Designing a minibinder against a phage XkdN-like protein

The target is a phage XkdN-like protein from Lactobacillaceae, and the sequence shown may be one domain of it. The binding site is mostly helical, with a short strand and some loop residues near the C-terminus.

Target sequence: MAQVNISDFLAQNVSNEPVTEEVRFKRFKSPFIIKEITNDESDQLTKQATVRHIDKRTRQVVEQTDATKYAELLVVASVVQPNLNSAELQKSYGTMGKPVETLKKMLKFSELNELTQRVTDLVGVNNNLDEDVDTVKK

Starting binder, a helical protein of 79 residues: SKLEERIEELKRIEEEFDEEDEEILSELREVIDEAEEFAEESEDEDSEETQFFINILSLVAFYFAKELRKRKRKRKKNN

Backbone model:
Amino acid sequence: MAQVNISDFLAQNVSNEPVTEEVRFKRFKSPFIIKEITNDESDQLTKQATVRHIDKRTRQVVEQTDATKYAELLVVASVVQPNLNSAELQKSYGTMGKPVETLKKMLKFSELNELTQRVTDLVGVNNNLDEDVDTVKK
Amino acid sequence: SKLEERIEELKRIEEEFDEEDEEILSELREVIDEAEEFAEESEDEDSEETQFFINILSLVAFYFAKELRKRKRKRKKNN
């Protein structure tokens, strides 16, 4: 049995580099590259998906978050390559200032589905690391 | 079906939110209602449209689960 050194698990000895994956589609000469999302990035995406307004009844600022938009923003934020915030790229698809719409116009539905699946799997792996509940479920 | 499993997961998350979380509960209920409507209209579970919808619901469930944990943590600190 190989000897396990506890120092291998100390916070200062553990890599913080995000996990990345290549996703290759035949129509593109270069692969897409996706990465996992940090908690800070997730919080920023929540803000982007949130609409703020003043509730006339309570006169307080009310925040409403669109969970579907959050999911779309998460997929876009995972894409490291190509740079979906590139003005050149966005202009070529007629979607200036709209990285989500740019991605949707770039990809055929089957490609968007594959990319979204790969992002979902990458995010799901991180969640499972916190949950070692003996859940022999399917 | 995977779609039904995702819908049931969202319903379990809904049950765990505090009634005071009215705005997020309203968002979650809207998602559940849309998913149930899609399930009623969908005839082909293997279609690309259905698979894409399931993938989006998975990310949505991840979001709501994360929000649930945050709110539970804050309430324990305040109590």
């Amino acid at each position: 049995m190989a000897q396990v050194n506890i120092s291998d698990f100390l916070a200062q000895n553990v890599s913080n580099e995000p996990v990345t994956e290549e996703v290759r589609f035949k129509r593109f000469k270069s692969p897409f590259i996706i990465k996992e999302i940090t908690n800070d990035e997730s919080d920023q995406l929540t803000k982007q998906a949130t609409v703020r307004h003043i509730d006339k009844r309570t006169r307080q600022v009310v925040e409403q978050t669109d969970a579907t938009k959050y999911a779309e923003l998460l997929v876009v934020a995972s894409v490291v390559q190509p740079n979906l915030n590139s003005a050149e790229l966005q202009k070529s698809y007629g979607t200036m200032g709209k990285p989500v719409e740019t991605l949707k116009k770039m990809l055929k539905f089957s490609e968007l589905n594959e990319l979204t699946q790969r992002v979902t799997d990458l995010v799901g792996v991180n969640n499972n690391l916190d949950e070692d509940v003996d859940t022999v479920k399917k | 079906s995977k779609l039904e499993e995702r819908i049931e997961e969202l319903k379990r998350i809904e049950e765990e939110f505090d009634e005071e979380d009215e705005e997020i509960l309203s968002e979650l209920r809207e998602v559940i209602d849309e998913a149930e409507e899609f399930a009623e209209e969908s005839e082909d579970e293997d279609s690309e449209e259905t698979q894409f919808f399931i993938n989006i619901l998975s990310l949505v469930a991840f979001y709501f689960a994360k929000e649930l944990r945050k709110r539970k943590r804050k309430r324990k600190k305040n109590n």

Every structure and outcome here comes from computation, and none has been measured. All mutations are in the binder, and each variant is built from and compared with the best design so far.

What happens if Glu49 goes to Thr, Gln51 to Glu and Tyr63 to Asp? The modelled interaction gets much weaker, and the variant is dropped. All three lie in helix 3. Glu49 originally rests on target Phe109, Gln51 grazes target Asn113, and Tyr63 covers target Thr65, Ala67 and Tyr70. The variant has no reliable placement, but a short, charged Asp seems a poor substitute for that ring.

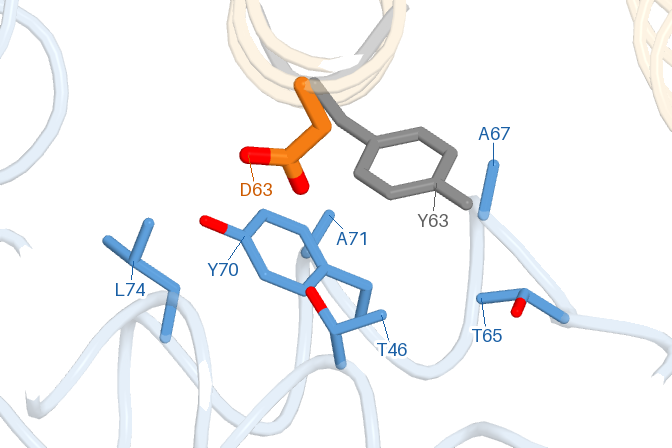
Tyr63 to Asp, laid onto the earlier pose near target Thr65, Ala67 and Tyr70, with the old side chain gray, the new one orange and target residues blue. In every panel, a dashed line is a polar contact in that particular model; the description keeps to bonds found in a majority of the models.

How about Glu23 to Lys, Glu27 to Tyr and Phe64 to Met? This set is predicted to destabilize the complex severely and is discarded. In the starting design, helix 2 meets the target's strand: Glu23 touches target Val62, and Glu27 hydrogen-bonds to the backbone of target Thr65. Phe64 leans on target Ala67. Losing the backbone bond could matter, though the new pose is too uncertain to tell.

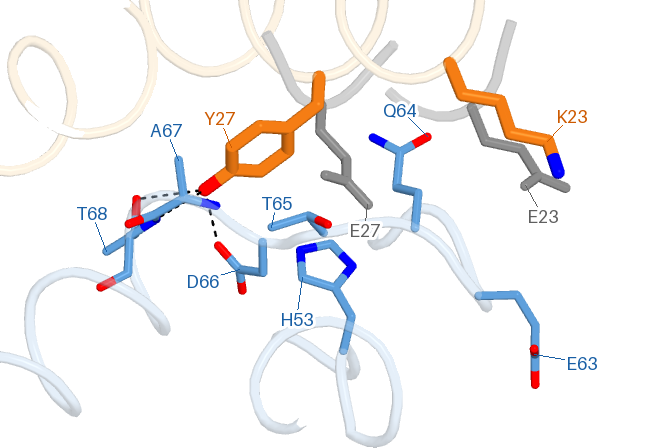
Glu27 to Tyr and Glu23 to Lys beside target Glu63, Gln64 and Thr65.

What do Gln51 to Asn and Tyr63 to Gln do? The modelled interaction is far weaker, so neither stays. No dependable pose emerges. Since Gln51 has only a marginal contact to lose, the likelier cause is the loss of the ring against target Tyr70.

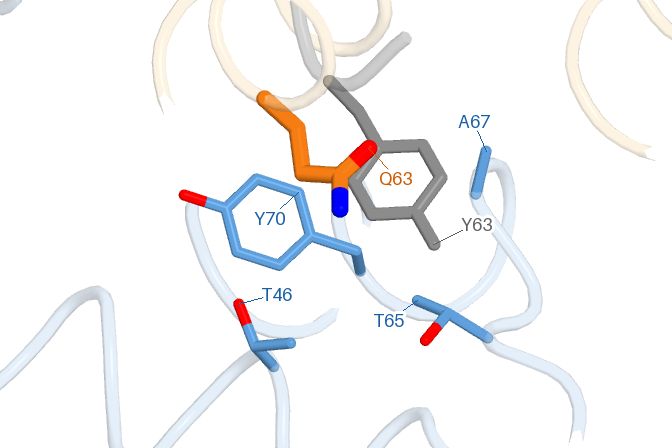
Tyr63 to Gln near target Thr65, Ala67 and Tyr70.

And Phe52 to Leu with Glu67 to Ala? The pair is predicted to destabilize the complex and is set aside. Phe52 sits among target Phe109, Leu112, Asn113 and Thr116, while Glu67 only brushes target Thr46. The model cannot place the variant with confidence; Leu may be too small to cover the patch.

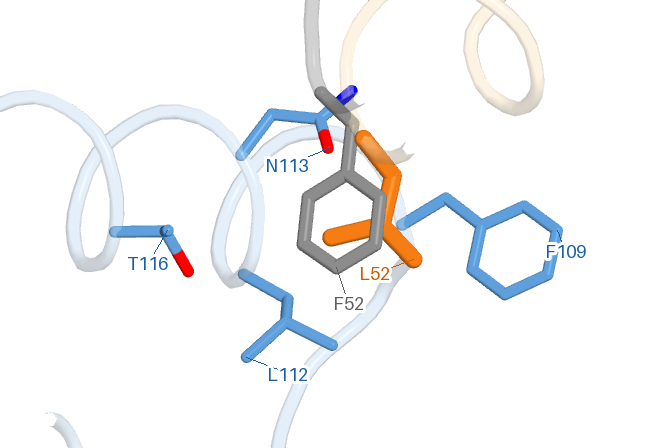
Phe52 to Leu near target Phe109, Leu112, Asn113 and Thr116.

What follows from Glu30 to Gln and Lys66 to His? The modelled interaction gets stronger, and this becomes the best design so far. Position 30 makes no lasting contact either way. Lys66 forms a salt bridge with target Asp43, whereas His hydrogen-bonds to it and also lies against target Asn39. That added contact may help, although the mutations are not tested separately.

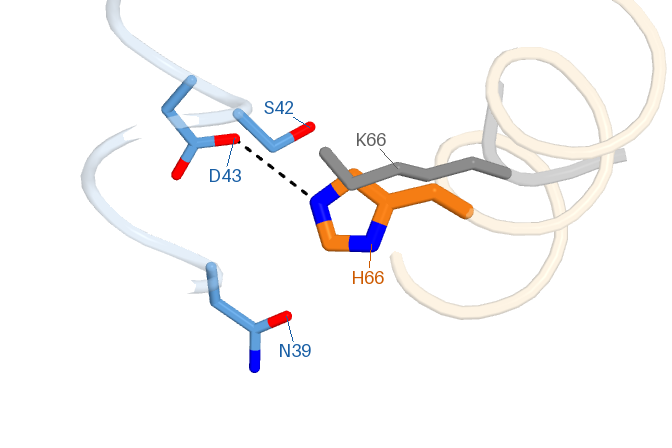
Lys66 to His beside target Asn39, Ser42 and Asp43.

What about Glu9 to Leu, Glu48 to Leu and Tyr63 to Phe? Together they are predicted to stabilize the complex, and all are kept. Leu9, in helix 1, finds target Leu129, where Glu had hardly any contact. Leu48 takes over the packing on target Phe109 and Ser110, and Phe63 keeps a ring against target Tyr70. Binder Arg12 also gains salt bridges to target Asp130 and Asp134. Removing charge beside nonpolar surfaces plausibly contributes.

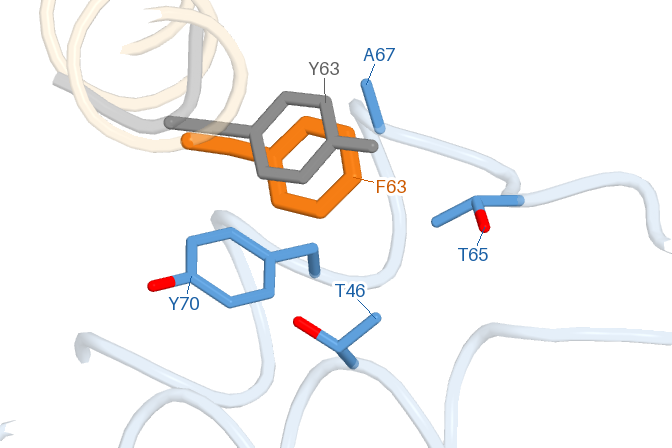
Tyr63 to Phe among target Thr46, Thr65, Ala67 and Tyr70.

Where do Glu16 to Phe, Asn55 to Gln, Ile56 to Leu and Arg69 to Met lead? To a much weaker modelled interaction, and none is retained. Beforehand, Glu16 touches target Lys137, Asn55 hydrogen-bonds to target Asn113, Ile56 rests on target Ala71, and Arg69 pairs with target Asp132. Without a trustworthy new pose, the loss cannot be assigned to any one mutation.

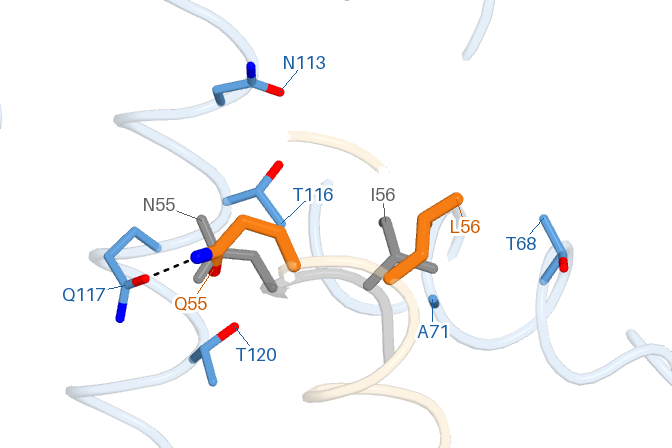
Asn55 to Gln and Ile56 to Leu near target Ala71, Asn113 and Gln117.

What comes of Phe52 to Tyr and Val60 to Ile? The modelled interaction strengthens, and both go forward. Tyr52 preserves the ring's packing, with a backbone hydrogen bond to target Asn113 now appearing. Ile60 keeps target Ala67 and extends to target Thr68. Each is a small enlargement, which may fill the interface more fully.

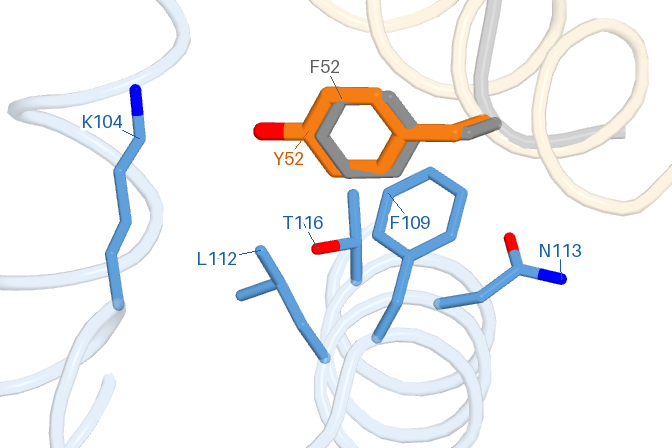
Phe52 to Tyr among target Phe109, Leu112, Asn113 and Thr116.

How do Leu9 to Asn, Gln51 to Val, Phe63 to Arg and Arg69 to Tyr fare? Predicted stability is about unchanged, and the variant is not adopted. Position 9 lets go of target Leu129, position 51 loses its hydrogen bond to target Asn113, and position 69 its salt bridge to target Asp132. Arg63, however, still lies against target Thr65 and Tyr70 and hydrogen-bonds to target Thr46. Its long chain and flat tip can apparently stand in for a ring.

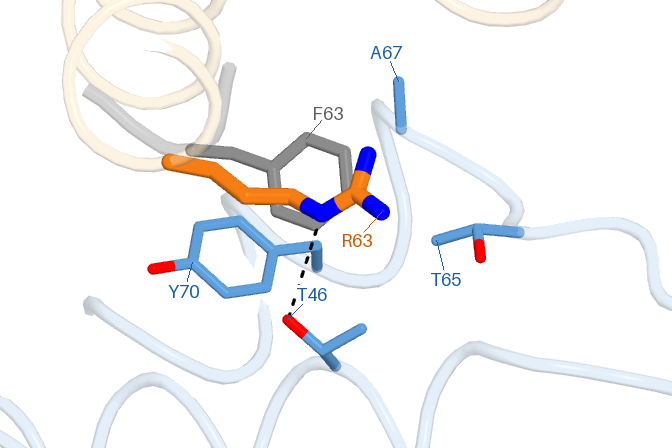
Phe63 to Arg near target Thr46, Thr65 and Tyr70.

What if Tyr52 returns to Phe while Phe62 goes to Arg? The modelled interaction weakens, so both are rejected. Contacts at position 52 stay the same. Arg62 hydrogen-bonds to target Tyr70 and keeps target Val123, but gives up target Leu74, Asn127 and Leu129. A charge in this largely nonpolar hollow is the likelier problem.

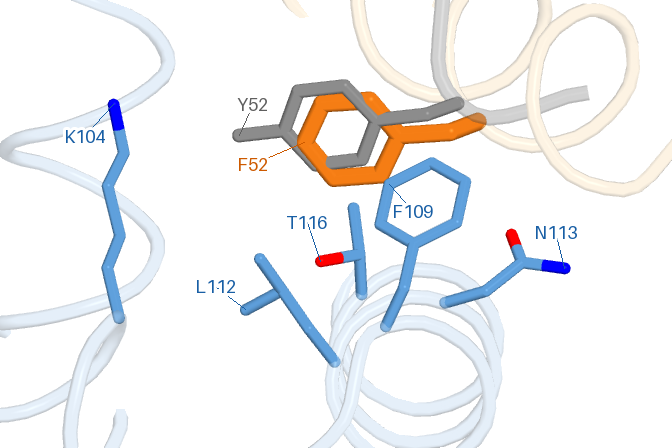
Tyr52 to Phe beside target Phe109, Leu112, Asn113 and Thr116.

What is the effect of Ser26 to Leu with Phe62 to Tyr? The modelled interaction stays much the same, and the best design so far stands. Position 26 has no regular partner before or after. Tyr62 holds target Leu74 and trades its other neighbours for target Tyr70 and Val125, seemingly an even exchange.

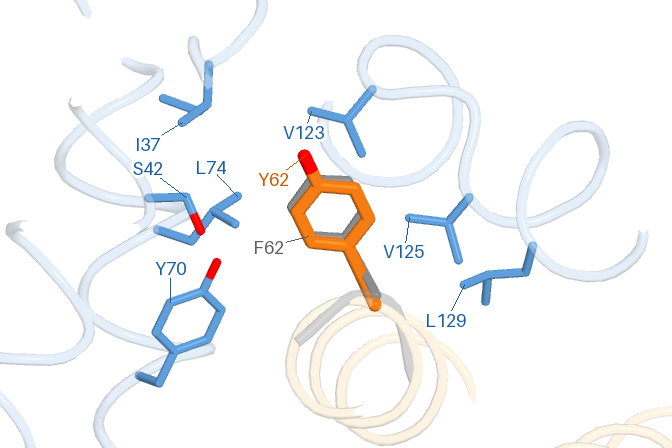
Phe62 to Tyr near target Tyr70, Leu74 and Val125.

What happens with Ile54 to Thr, Ala65 to Lys, His66 to Arg and Lys72 to Arg? They are predicted to stabilize the complex and become part of the best design so far. Ala65 hardly reaches target Leu129, but Lys hydrogen-bonds to its backbone and lies along target Asp132 and Val133. Where His66 by now only grazes target Asn39, Arg hydrogen-bonds to target Asn39 and Ser42 and forms a salt bridge with target Asp43. Position 72 stays on target Val136, and position 54 makes no steady contact. Long, positive side chains probably suit these acidic edges.

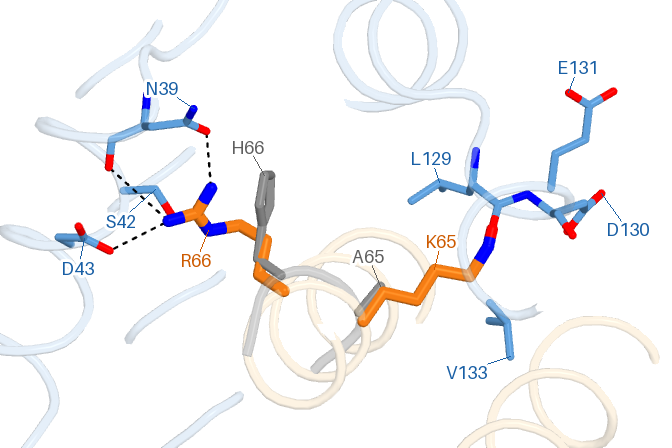
His66 to Arg and Ala65 to Lys near target Asn39, Ser42, Asp43 and Leu129.

How about Glu16 to Gly, Val31 to Ile, Ile56 to Val and Phe63 to Leu? The modelled interaction gets far weaker, and the set is abandoned. Gly16 loses target Val133, Val56 scarcely reaches target Ala71, and Leu63 loses target Thr65. Position 31 remains marginal. Binder Glu27 also loses its bond to the target's strand. Shrinking several side chains likely loosens the fit, and Gly may unsettle helix 1.

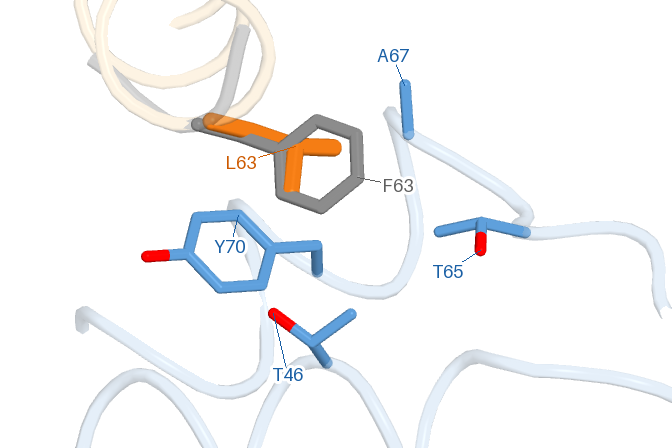
Phe63 to Leu near target Thr46, Thr65, Ala67 and Tyr70.

And Glu45 to Pro with Phe62 to Tyr? Predicted stability hardly moves, so neither is taken up. Position 45 is in a loop with no steady target contact. Tyr62 keeps target Leu74 and Val123 and adds target Tyr70, while binder Lys65 loses its hydrogen bond to target Leu129 at no evident net cost.

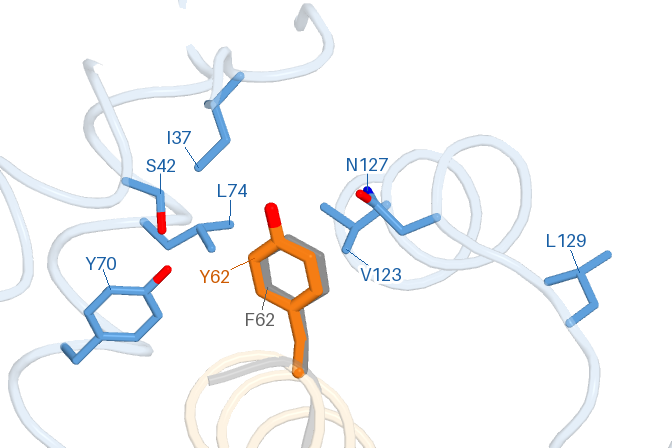
Phe62 to Tyr among target Tyr70, Leu74 and Val123.

What do Arg6 to Tyr, Glu23 to Asp and Leu68 to Arg bring? They are predicted to destabilize the complex and are left behind. Position 6 swaps a faint contact with target Asp130 for one with target Asn127, position 23 loses its light touch on the strand, and position 68 has no steady partner. These contacts explain little, but the pose shifts, and binder Lys65 and Arg72 lose contacts with the target's C-terminal region.

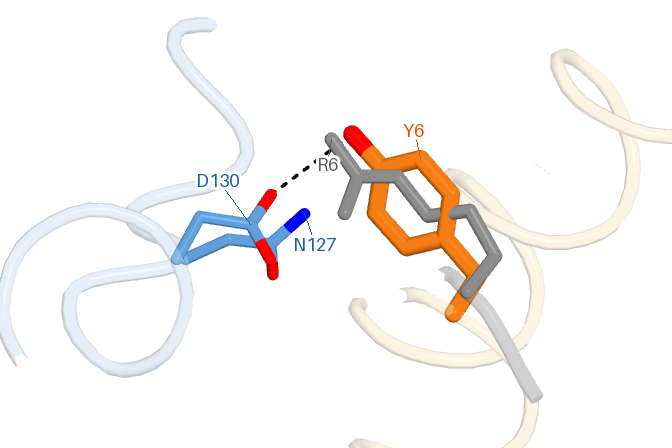
Arg6 to Tyr near target Asn127 and Asp130.

What do Ser26 to Leu and Phe62 to Tyr do in the present background? The modelled interaction is essentially unchanged, and they are passed over. Leu26 again finds no partner, while Tyr62 sits on target Leu74 and Val125. The hollow appears to accept either ring.

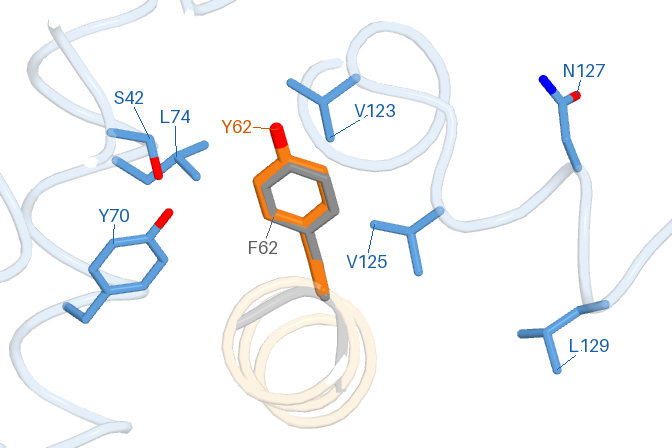
Phe62 to Tyr beside target Leu74, Val123 and Val125.

What about Glu23 to Ala and Leu25 to Arg? Predicted stability holds about level, and the design stays as it is. Ala23 gives up only a glancing contact with target Val62 and Glu63, and position 25 engages the target in neither form. Both seem peripheral.

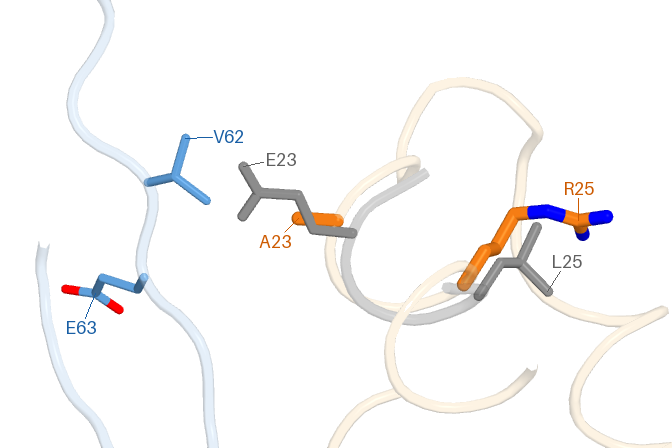
Glu23 to Ala and Leu25 to Arg, shown with target Val62 and Glu63.

What results from Leu59 to Ser and Phe62 to Trp? The pair is predicted to destabilize the complex greatly and is discarded. Leu59 fits among target Ala71, Leu74, Thr120 and Val123, but Ser reaches only target Ala71. Trp62 keeps target Leu74 and Val123 while losing target Asn127 and Leu129. A gap at position 59 is a plausible cause, though the bulkier ring may share the blame.

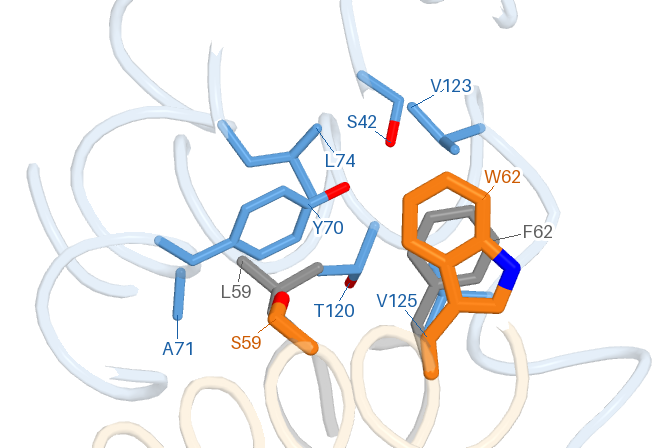
Phe62 to Trp and Leu59 to Ser near target Ala71, Leu74, Thr120 and Val123.

How do Glu67 to Asn, Arg72 to Phe and Lys76 to Glu turn out? The modelled interaction gets weaker, and they are not kept. Position 67 loses a slight contact with target Thr46, and position 72 moves from target Val136 to Lys137. Glu76 loses the hydrogen bond that Lys makes to the backbone of target Lys137, which an ionized carboxylate cannot donate. The hold on the target's tail probably suffers.

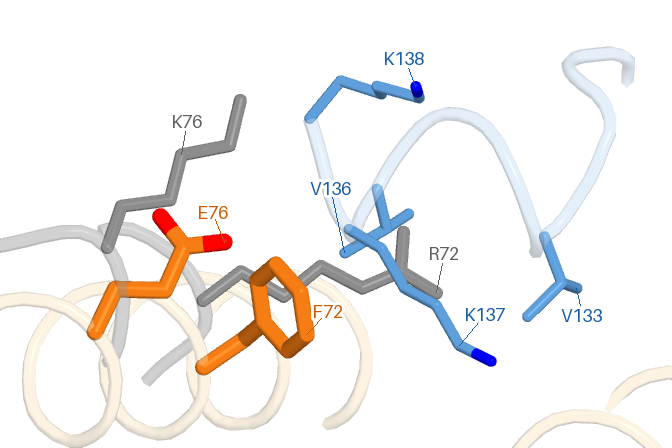
Arg72 to Phe and Lys76 to Glu near target Val136, Lys137 and Lys138.

The best design overall is the variant that introduces Thr54, Lys65, Arg66 and Arg72, and it inherits Leu9, Gln30, Leu48, Tyr52, Ile60 and Phe63. Its modelled interaction is much stronger than the starting design's, and its interface is predicted with confidence.

Final sequence: SKLEERIELLKRIEEEFDEEDEEILSELRQVIDEAEEFAEESEDEDSLETQYFTNILSLIAFFFKRELRKRRRKRKKNN

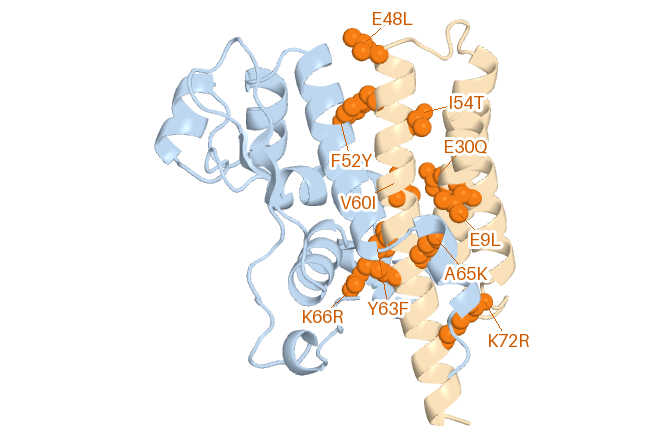
The final complex, with the target pale blue, the binder pale orange and side chains that differ from the start as orange spheres.

So what does this target want? The predictions favor a largely nonpolar face on binder helix 3. That means a ring at position 52 against target Phe109 and Leu112, with Leu48 nearby, then Ile56, Leu59 and Ile60 along the target helix bearing Ala67, Ala71 and Leu74. Position 62 takes Phe or Tyr beside target Leu74, and position 63 takes a ring, or possibly Arg, against target Thr65 and Tyr70.

At the edges, the predictions favor long, positive side chains: binder Arg66 and Lys70 at target Asp43, and binder Lys65, Arg72 and Lys76 along the target's C-terminal stretch. Binder Glu27 appears worth keeping for its bond to the target's strand. They disfavor smaller side chains at binder positions 52, 56, 59 and 63, Arg at 62 and an acid at 76. Because every variant combines mutations, each of these preferences remains an inference.